# Single substitutions in a minibinder against a Bradyrhizobium alkylhydroperoxidase

The starting design is a 93-residue minibinder that lays two helices and their connecting loop against an alkylhydroperoxidase from an unclassified Bradyrhizobium. The target sequence may represent one domain of that protein. All structures and effects described here are computed, and no binding has been measured.

Target sequence: MSRIAIPSLAEAPVETHATLEGVAKRLGWTPALFRFMALSPNTLAAFVALSGTLSRTLDVATIESMGLAVSEDSGCKYCAQSHVFLGSWLAKLDTGELDLNREGKSRDPKRAAAVRFAKAIADRRGKVSDEQLADVRAAGFTDGDIVAIAGLTAQFLYTNFMSNISQVELDFPDVAPAHA

Starting binder sequence: DKNKENLEFFVKRMQSMLEIVEKALNDDDDGYDEEEIEEQEEKWSQFFDFGMDTFDNDPDKDDPEVKEMKEEFKELYEEFLEAVEKYKKKLKQ

Computed backbone of the complex, before any changes:
Amino acid sequence: MSRIAIPSLAEAPVETHATLEGVAKRLGWTPALFRFMALSPNTLAAFVALSGTLSRTLDVATIESMGLAVSEDSGCKYCAQSHVFLGSWLAKLDTGELDLNREGKSRDPKRAAAVRFAKAIADRRGKVSDEQLADVRAAGFTDGDIVAIAGLTAQFLYTNFMSNISQVELDFPDVAPAHA
Amino acid sequence: DKNKENLEFFVKRMQSMLEIVEKALNDDDDGYDEEEIEEQEEKWSQFFDFGMDTFDNDPDKDDPEVKEMKEEFKELYEEFLEAVEKYKKKLKQ
Repeated sequence: MSRIAIPSLAEAPVETHATLEGVAKRLGWTPALFRFMALSPNTLAAFVALSGTLSRTLDVATIESMGLAVSEDSGCKYCAQSHVFLGSWLAKLDTGELDLNREGKSRDPKRAAAVRFAKAIADRRGKVSDEQLADVRAAGFTDGDIVAIAGLTAQFLYTNFMSNISQVELDFPDVAPAHA
Repeated sequence: DKNKENLEFFVKRMQSMLEIVEKALNDDDDGYDEEEIEEQEEKWSQFFDFGMDTFDNDPDKDDPEVKEMKEEFKELYEEFLEAVEKYKKKLKQ
């Protein structure tokens, strides 16, 4: 049970209904975490705009792998499972890759570097070392990509904070497909 | 149990996706423009594949209740594809 009441769609402030319905059109439902944010209509709007725009910066597999690694380190079960669910659905990430992502690793060397860098940003509050910056550059990420990884890391922490504060419960499957 | 709830999620979400498209067909909401529907079709197909994989890899996949849910999921997706085709024709008018 969440420690802050999470409104149903009907209970949410009326000015948030169009935004929440838009989420449902994209995802097929309105996740509890979005309904929690709807308690502050501008906070919900800011997150939807942020996540919608940043989703176009890197490939979906890299985004979801980074999100899983950062969320695991934050102790956010809801967010970690969200990235498992979305990574499975939208990027066809298999259980083996997702388990590596939880550990800050990946089968793909370039994605592994993004995951390491996102974790370093979160852990050090952006004060990454010269070696950490060189590592992500050596993997082939441009300066623009590095900016995107930083923005996405902030987005993951945003949801990690919301989930950990509310203690929101899962409202989607706690499974990943076994694609090879 | 938790596995059954996970499988039921896919059935309920496919039903919800169908209802969303049907509302758009009936002008009960703004619907999708051509760019949006094209992007969304790929995500819907990926969701169906994800759901089928989840059913096929469930430890209880041979349980009659699980088989029934899988068939319902498939039938809903077929209805959904028909609704999407009707909607796409409406967009072209």

On binder helix 1, N6, F9 and F10 meet the target loop around P173, with F9 also reaching target W29 and F85. Binder R13, S16, M17 and I20 follow the target surface from W29 back to A24. In the binder loop, G31 and Y32 form hydrogen bonds with target K25. On helix 2, binder Q40 meets target K25 and R26, while binder K43, F47 and F50 gather around target W89.

Each round makes one substitution in the parent sequence, meaning the best design so far, and is judged against that parent.

## 1. Round with Q46D

Binder Q46, on helix 2, only grazes target W89 and L90. The complex bearing Q46D is predicted to be about as tight as that of the parent sequence. The aspartate forms a salt bridge with target K92, but binder D49 loses its own bridge to that lysine. One ion pair seems simply to replace another, and Q46 is retained.

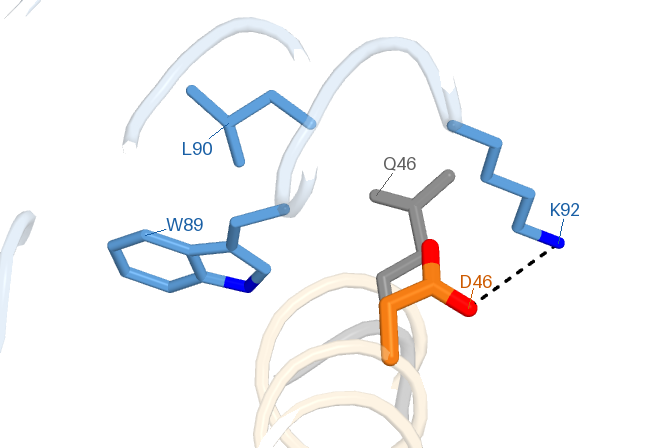
Q46D beside target W89, L90 and K92, with the old side chain in gray, the new one in orange and target residues in blue. Here and below, any dashes link polar atoms that lie close in one sampled model; the text follows the consensus of the predictions, so the two can differ.

## 2. Round with A24Y

Binder A24, on helix 1, has no consistent contact with the target. Under A24Y, the predicted affinity rises. The tyrosine rests against target K25, and binder F50 gains contact with target V175, although binder S16 and Q40 each lose an interaction. An aromatic ring can cover the hydrocarbon stem of a lysine, which may explain the gain. A24Y enters the parent sequence.

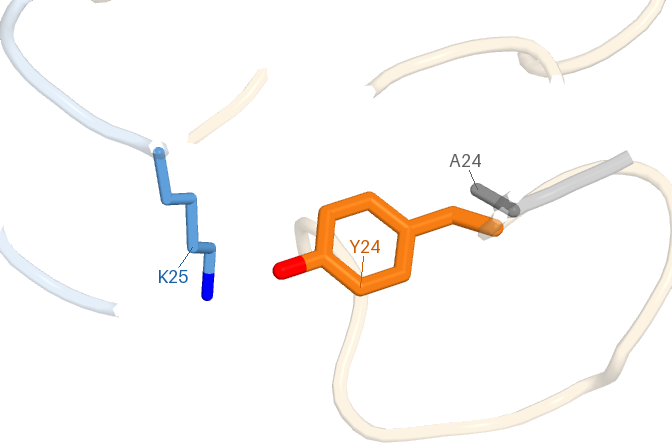
A24Y shown with target K25.

## 3. Round with E36R

Binder E36, on helix 2, forms a salt bridge with target K25. With E36R, modelled binding deteriorates sharply relative to the parent sequence. The bridge is gone, and the arginine lies near another positive side chain, target R56. Exchanging attraction for repulsion is the likely cost, and new contacts from binder W44 do not offset it. The glutamate stays.

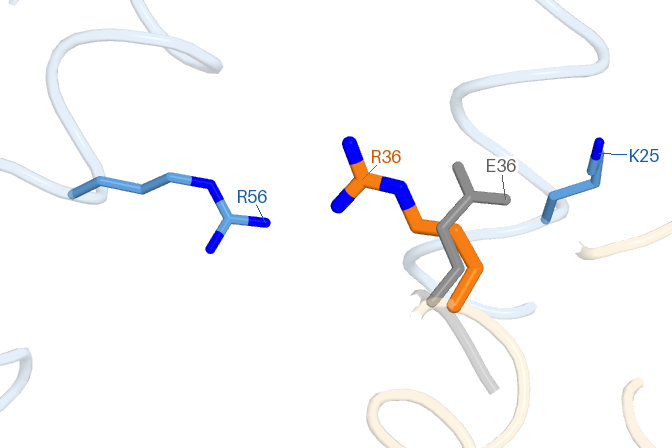
E36R shown with target K25 and R56.

## 4. Round with F50K

Binder F50, on helix 2, lies against target F85, S88, W89, V175 and P177. The complex bearing F50K is predicted to be far looser than that of the parent sequence. Lysine offers a hydrogen bond to target S88 but gives up the ring's packing. A flexible, charged side chain probably suits this largely nonpolar site poorly, and the substitution is dropped.

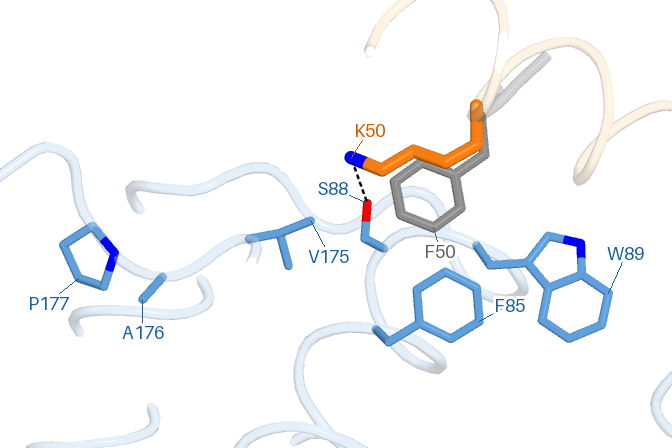
F50K among target F85, S88, W89, V175, A176 and P177.

## 5. Round with F50S

F50S replaces the same binder ring, which spans the target's W89 helix and P177 loop, with a small polar group. The predicted affinity falls steeply. Serine makes only glancing contact with target W89. Because an uncharged replacement also fares badly, the loss of hydrophobic bulk is a more plausible common cause than lysine's charge alone. F50 remains.

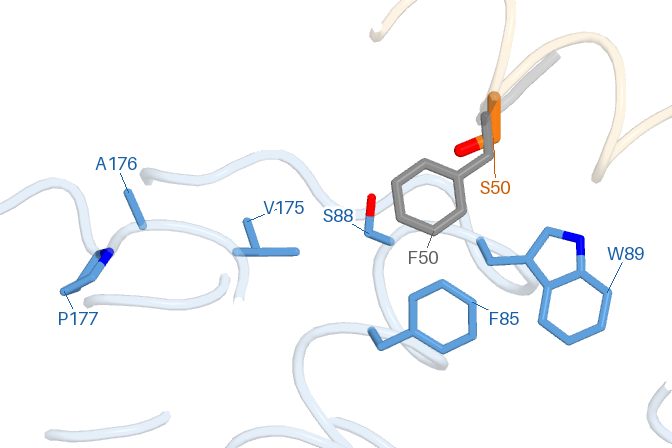
F50S among target F85, S88, W89, V175, A176 and P177.

## 6. Round with T54I

Binder T54, one helical turn beyond F50, contacts target V175. With T54I, computed binding improves on the parent sequence. Isoleucine keeps that partner, while binder F10 gains target F85 and binder Q46 gains target W89. Binder F50 releases target V175, and binder N6 loses a hydrogen bond. Replacing a hydroxyl with hydrocarbon while keeping a branched shape probably gives the valine a better match. T54I joins A24Y in the parent sequence.

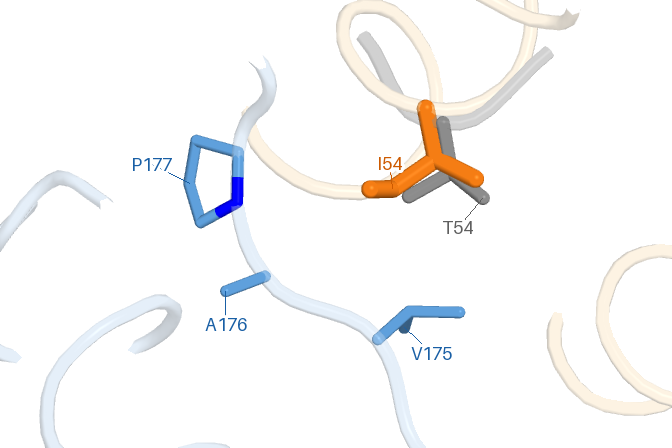
T54I beside target V175, A176 and P177.

## 7. Round with F47L

Binder F47, on helix 2, leans on target W89. The complex bearing F47L is expected to be looser than that of the parent sequence. Leucine still reaches the tryptophan, but binder F10 loses target P173 and binder M17 loses target G28 and W89. A flat ring may fit the indole and support neighbouring side chains better than leucine does. F47 is kept.

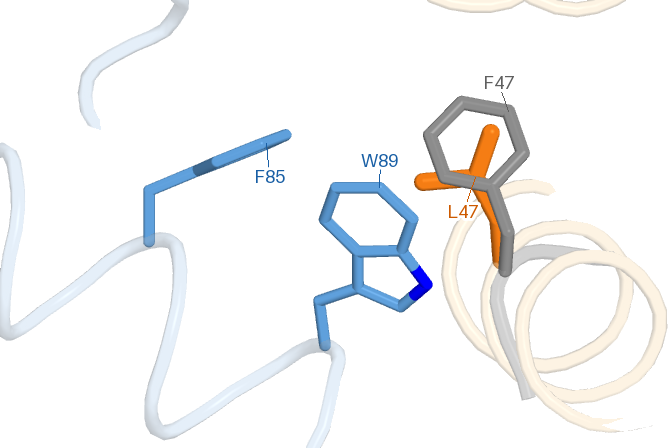
F47L shown with target F85 and W89.

## 8. Round with D30E

Binder D30, in the connecting loop, only brushes target K25. Under D30E, the predicted affinity is essentially unmoved. The longer side chain brings its negative charge toward target E21, with no evident penalty. Solvent may screen the repulsion at this peripheral position. The parent sequence keeps D30.

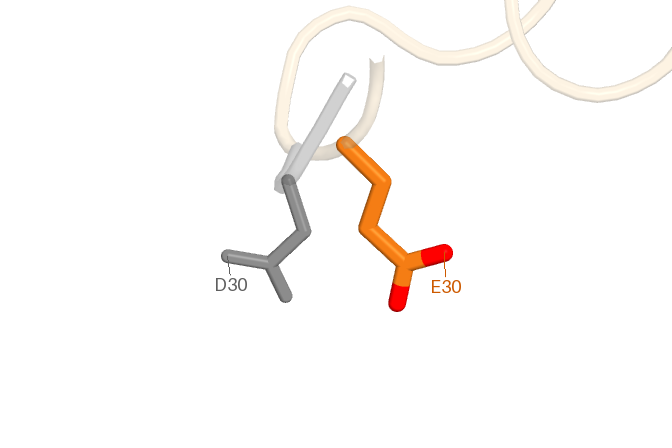
D30E, with no target residue near enough to be drawn.

## 9. Round with K43E

Binder K43, on helix 2, contacts target L90 and hydrogen-bonds through its backbone to target W89. With K43E, modelled binding stays close to that of the parent sequence. Glutamate preserves both interactions, though several contacts shift elsewhere. The charge reversal is probably tolerated because the backbone and the hydrocarbon part of the side chain do the work. It is not carried forward.

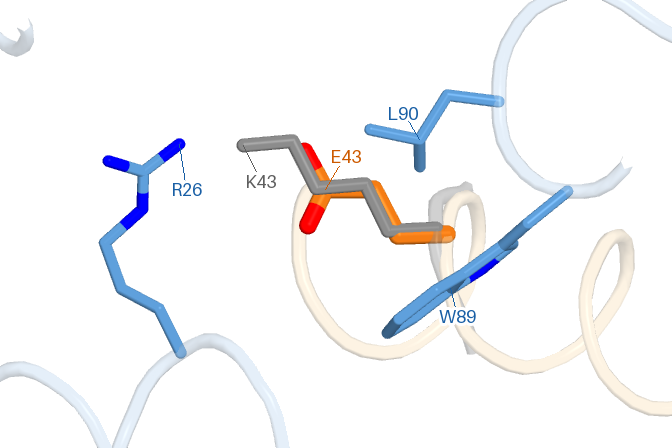
K43E shown with target R26, W89 and L90.

## 10. Round with R13K

Binder R13, on helix 1, lies against target W29. The complex bearing R13K is predicted to be no tighter or looser than that of the parent sequence. Lysine contacts target G28, W29 and W89 and hydrogen-bonds to the backbone of target L27. Meanwhile, binder M17 loses target G28 and W89, so the contacts may merely be redistributed. R13 stays.

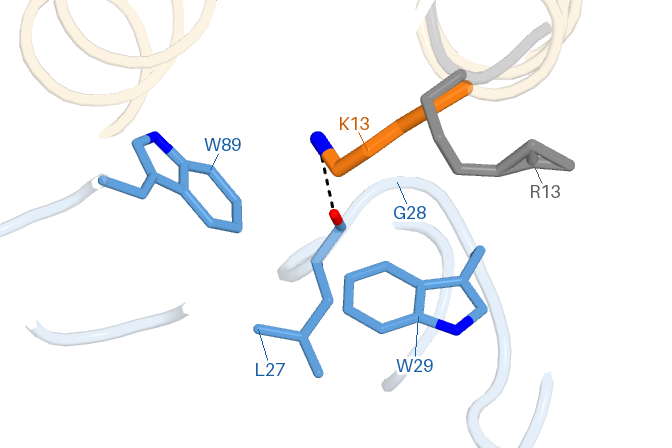
R13K among target L27, G28, W29 and W89.

## 11. Round with F10L

Binder F10, on helix 1, contacts target F85, P173 and V175. Under F10L, the predicted affinity drops greatly. Leucine holds no lasting contact with the target, and neighbouring binder F9 loses target F172. New interactions from binder K2 and N6 to target D174 do not compensate. Leucine probably lacks the reach and breadth to span this patch, and it is discarded.

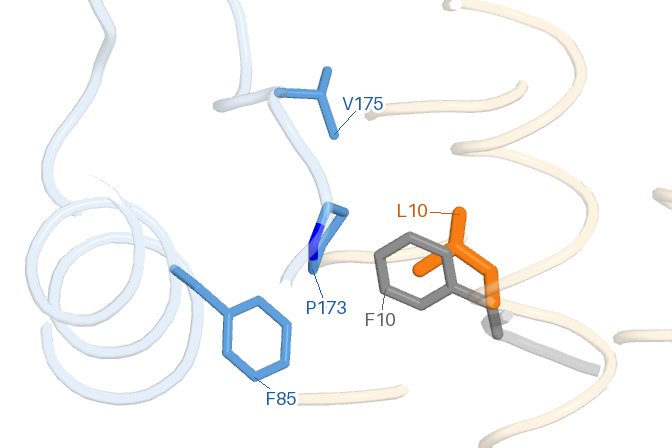
F10L shown with target F85, P173 and V175.

## 12. Round with Q40K

Binder Q40, on helix 2, rests against target R26 and hydrogen-bonds to its backbone. With Q40K, computed binding deteriorates severely relative to the parent sequence. The hydrogen bond survives, but the packing does not. That packing also disappeared without penalty in round 1, so an added positive charge beside target K25 and R26 is the likelier explanation. Q40 is retained.

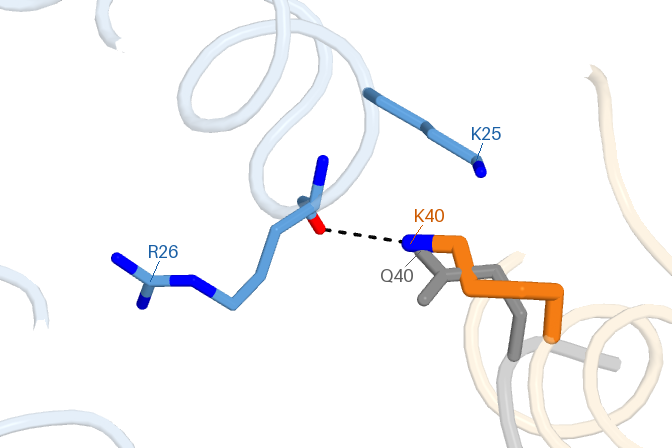
Q40K beside target K25 and R26.

## 13. Round with I20L

Binder I20, on helix 1, contacts target A24 and G28. The complex bearing I20L is expected to be about as tight as that of the parent sequence. Leucine meets target K25 instead, and binder W44 gains target L27 and G28 as binder M17 loses its contacts. The site appears to accommodate either aliphatic shape, and I20 remains.

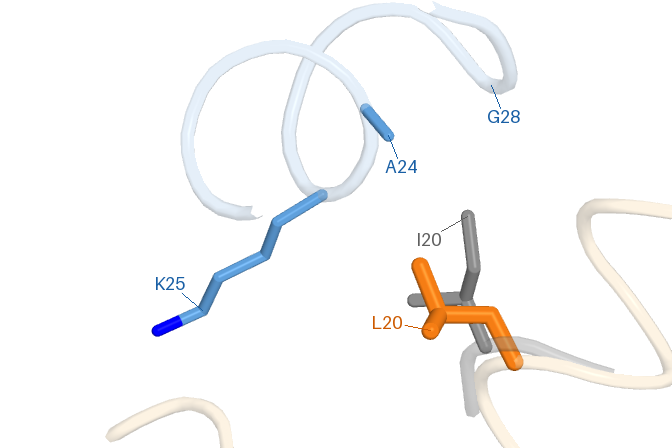
I20L shown with target A24, K25 and G28.

## 14. Round with M17F

Binder M17, on helix 1, reaches both target G28 and W89. Under M17F, the predicted affinity declines. Phenylalanine keeps only G28, while binder W44 takes up contact with both residues and binder Q46 loses target W89 and L90. The methionine's contacts also vanish in rounds with no net effect, so their loss is an insufficient explanation. The rigid ring may instead crowd its neighbours. M17 is kept.

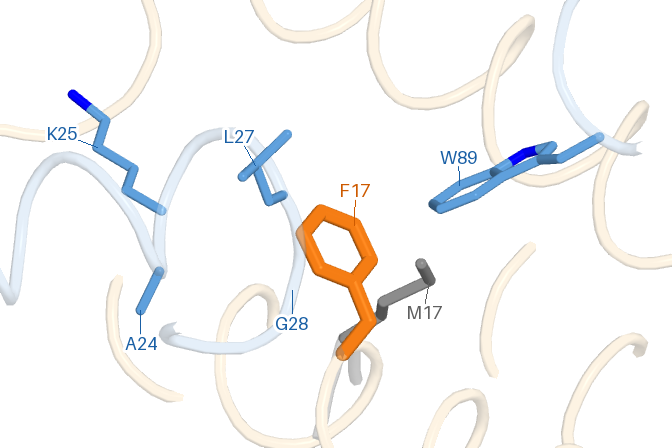
M17F among target A24, K25, L27, G28 and W89.

## 15. Round with R13M

R13M removes the charge from the binder side chain that adjoins target W29. Relative to the parent sequence, modelled binding persists largely unchanged. Methionine contacts target W29 and W89, while binder M17 again loses its partners. Together with R13K, this suggests that a long, flexible side chain serves here whether or not it is charged. The parent sequence keeps R13.

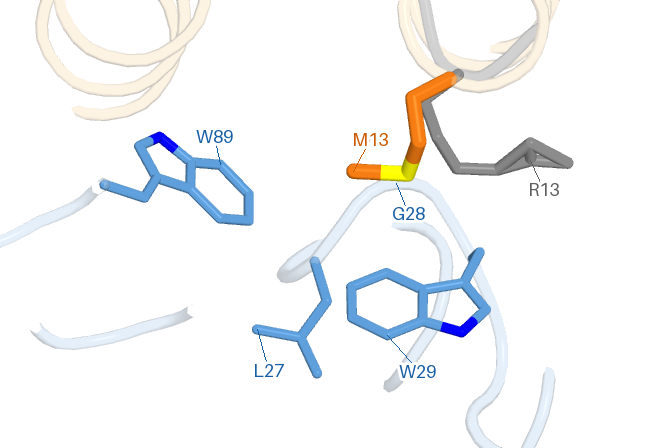
R13M among target L27, G28, W29 and W89.

## 16. Round with F10M

F10M places a flexible side chain where the binder's ring meets target F85, P173 and V175. The resulting complex is predicted to be much looser than that of the parent sequence. Methionine only skims target P173. As with leucine, hydrophobicity alone seems insufficient, which points to a need for the broad aromatic face. F10 stays.

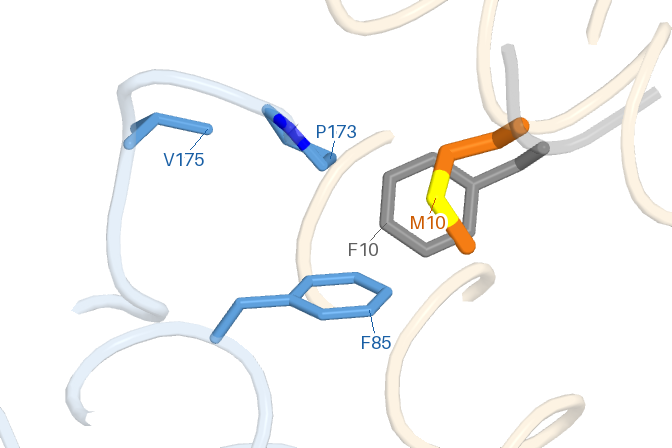
F10M shown with target F85, P173 and V175.

## 17. Round with F9N

Binder F9, on helix 1, sits among target W29, F85, F172 and P173. Under F9N, the predicted affinity decreases. Asparagine retains only P173, and binder N6 and F10 both lose target V175. New hydrogen bonds from binder N6 and R13 to the target backbone at D174 and D171, respectively, apparently cannot replace the aromatic packing. F9 is retained.

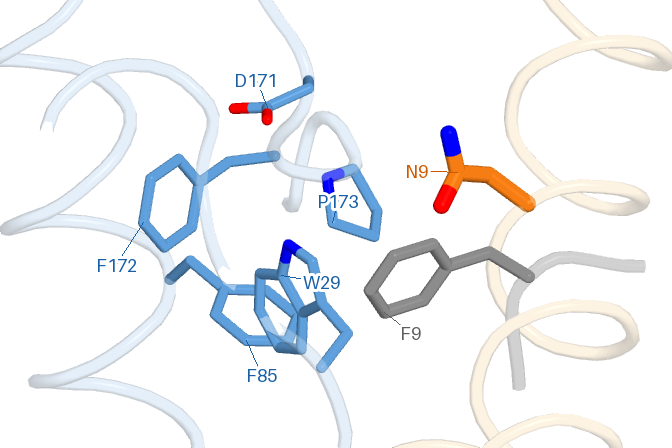
F9N among target W29, F85, D171, F172 and P173.

## The resulting design and what the target favors

The best design carries A24Y and T54I. It is predicted to bind better than the starting design, and its interface is modelled with confidence.

Resulting binder sequence: DKNKENLEFFVKRMQSMLEIVEKYLNDDDDGYDEEEIEEQEEKWSQFFDFGMDIFDNDPDKDDPEVKEMKEEFKELYEEFLEAVEKYKKKLKQ

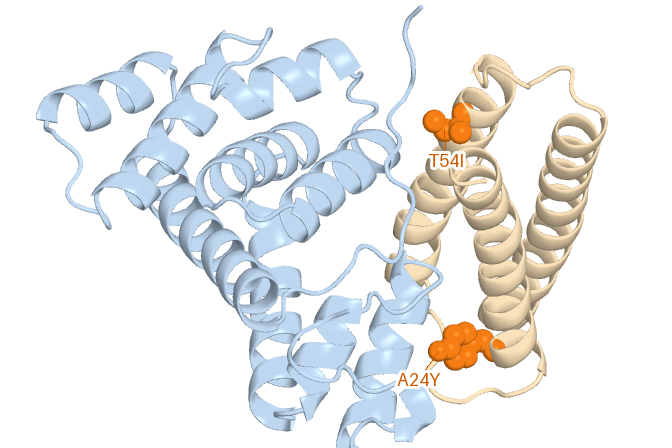
The whole final complex, with the target in pale blue, the binder in pale orange and the side chains that differ from the start as orange spheres.

The predictions favor an aromatic core over the target surface formed by W29, F85, W89 and the loop from F172 to P177. Binder F10 and F50 are its most sensitive positions, followed by F9 and F47. Every aliphatic or polar replacement tried at these four lowers the predicted affinity. At the margins, the predictions favor added nonpolar contact, from binder I54 against target V175 and binder Y24 against target K25. Aromatic bulk is not welcome everywhere, however, since methionine is preferred to phenylalanine at binder position 17.

Near target K25 and R26, the predictions favor an acidic residue at binder position 36 and neutral glutamine at position 40, and they strongly disfavor positive charge at either. Binder positions 13, 20, 30, 43 and 46 tolerate the substitutions tried but gain nothing from them. The changes to avoid are therefore removing the core rings, even in exchange for hydrogen bonds, and setting basic side chains on helix 2 against the target's basic patch.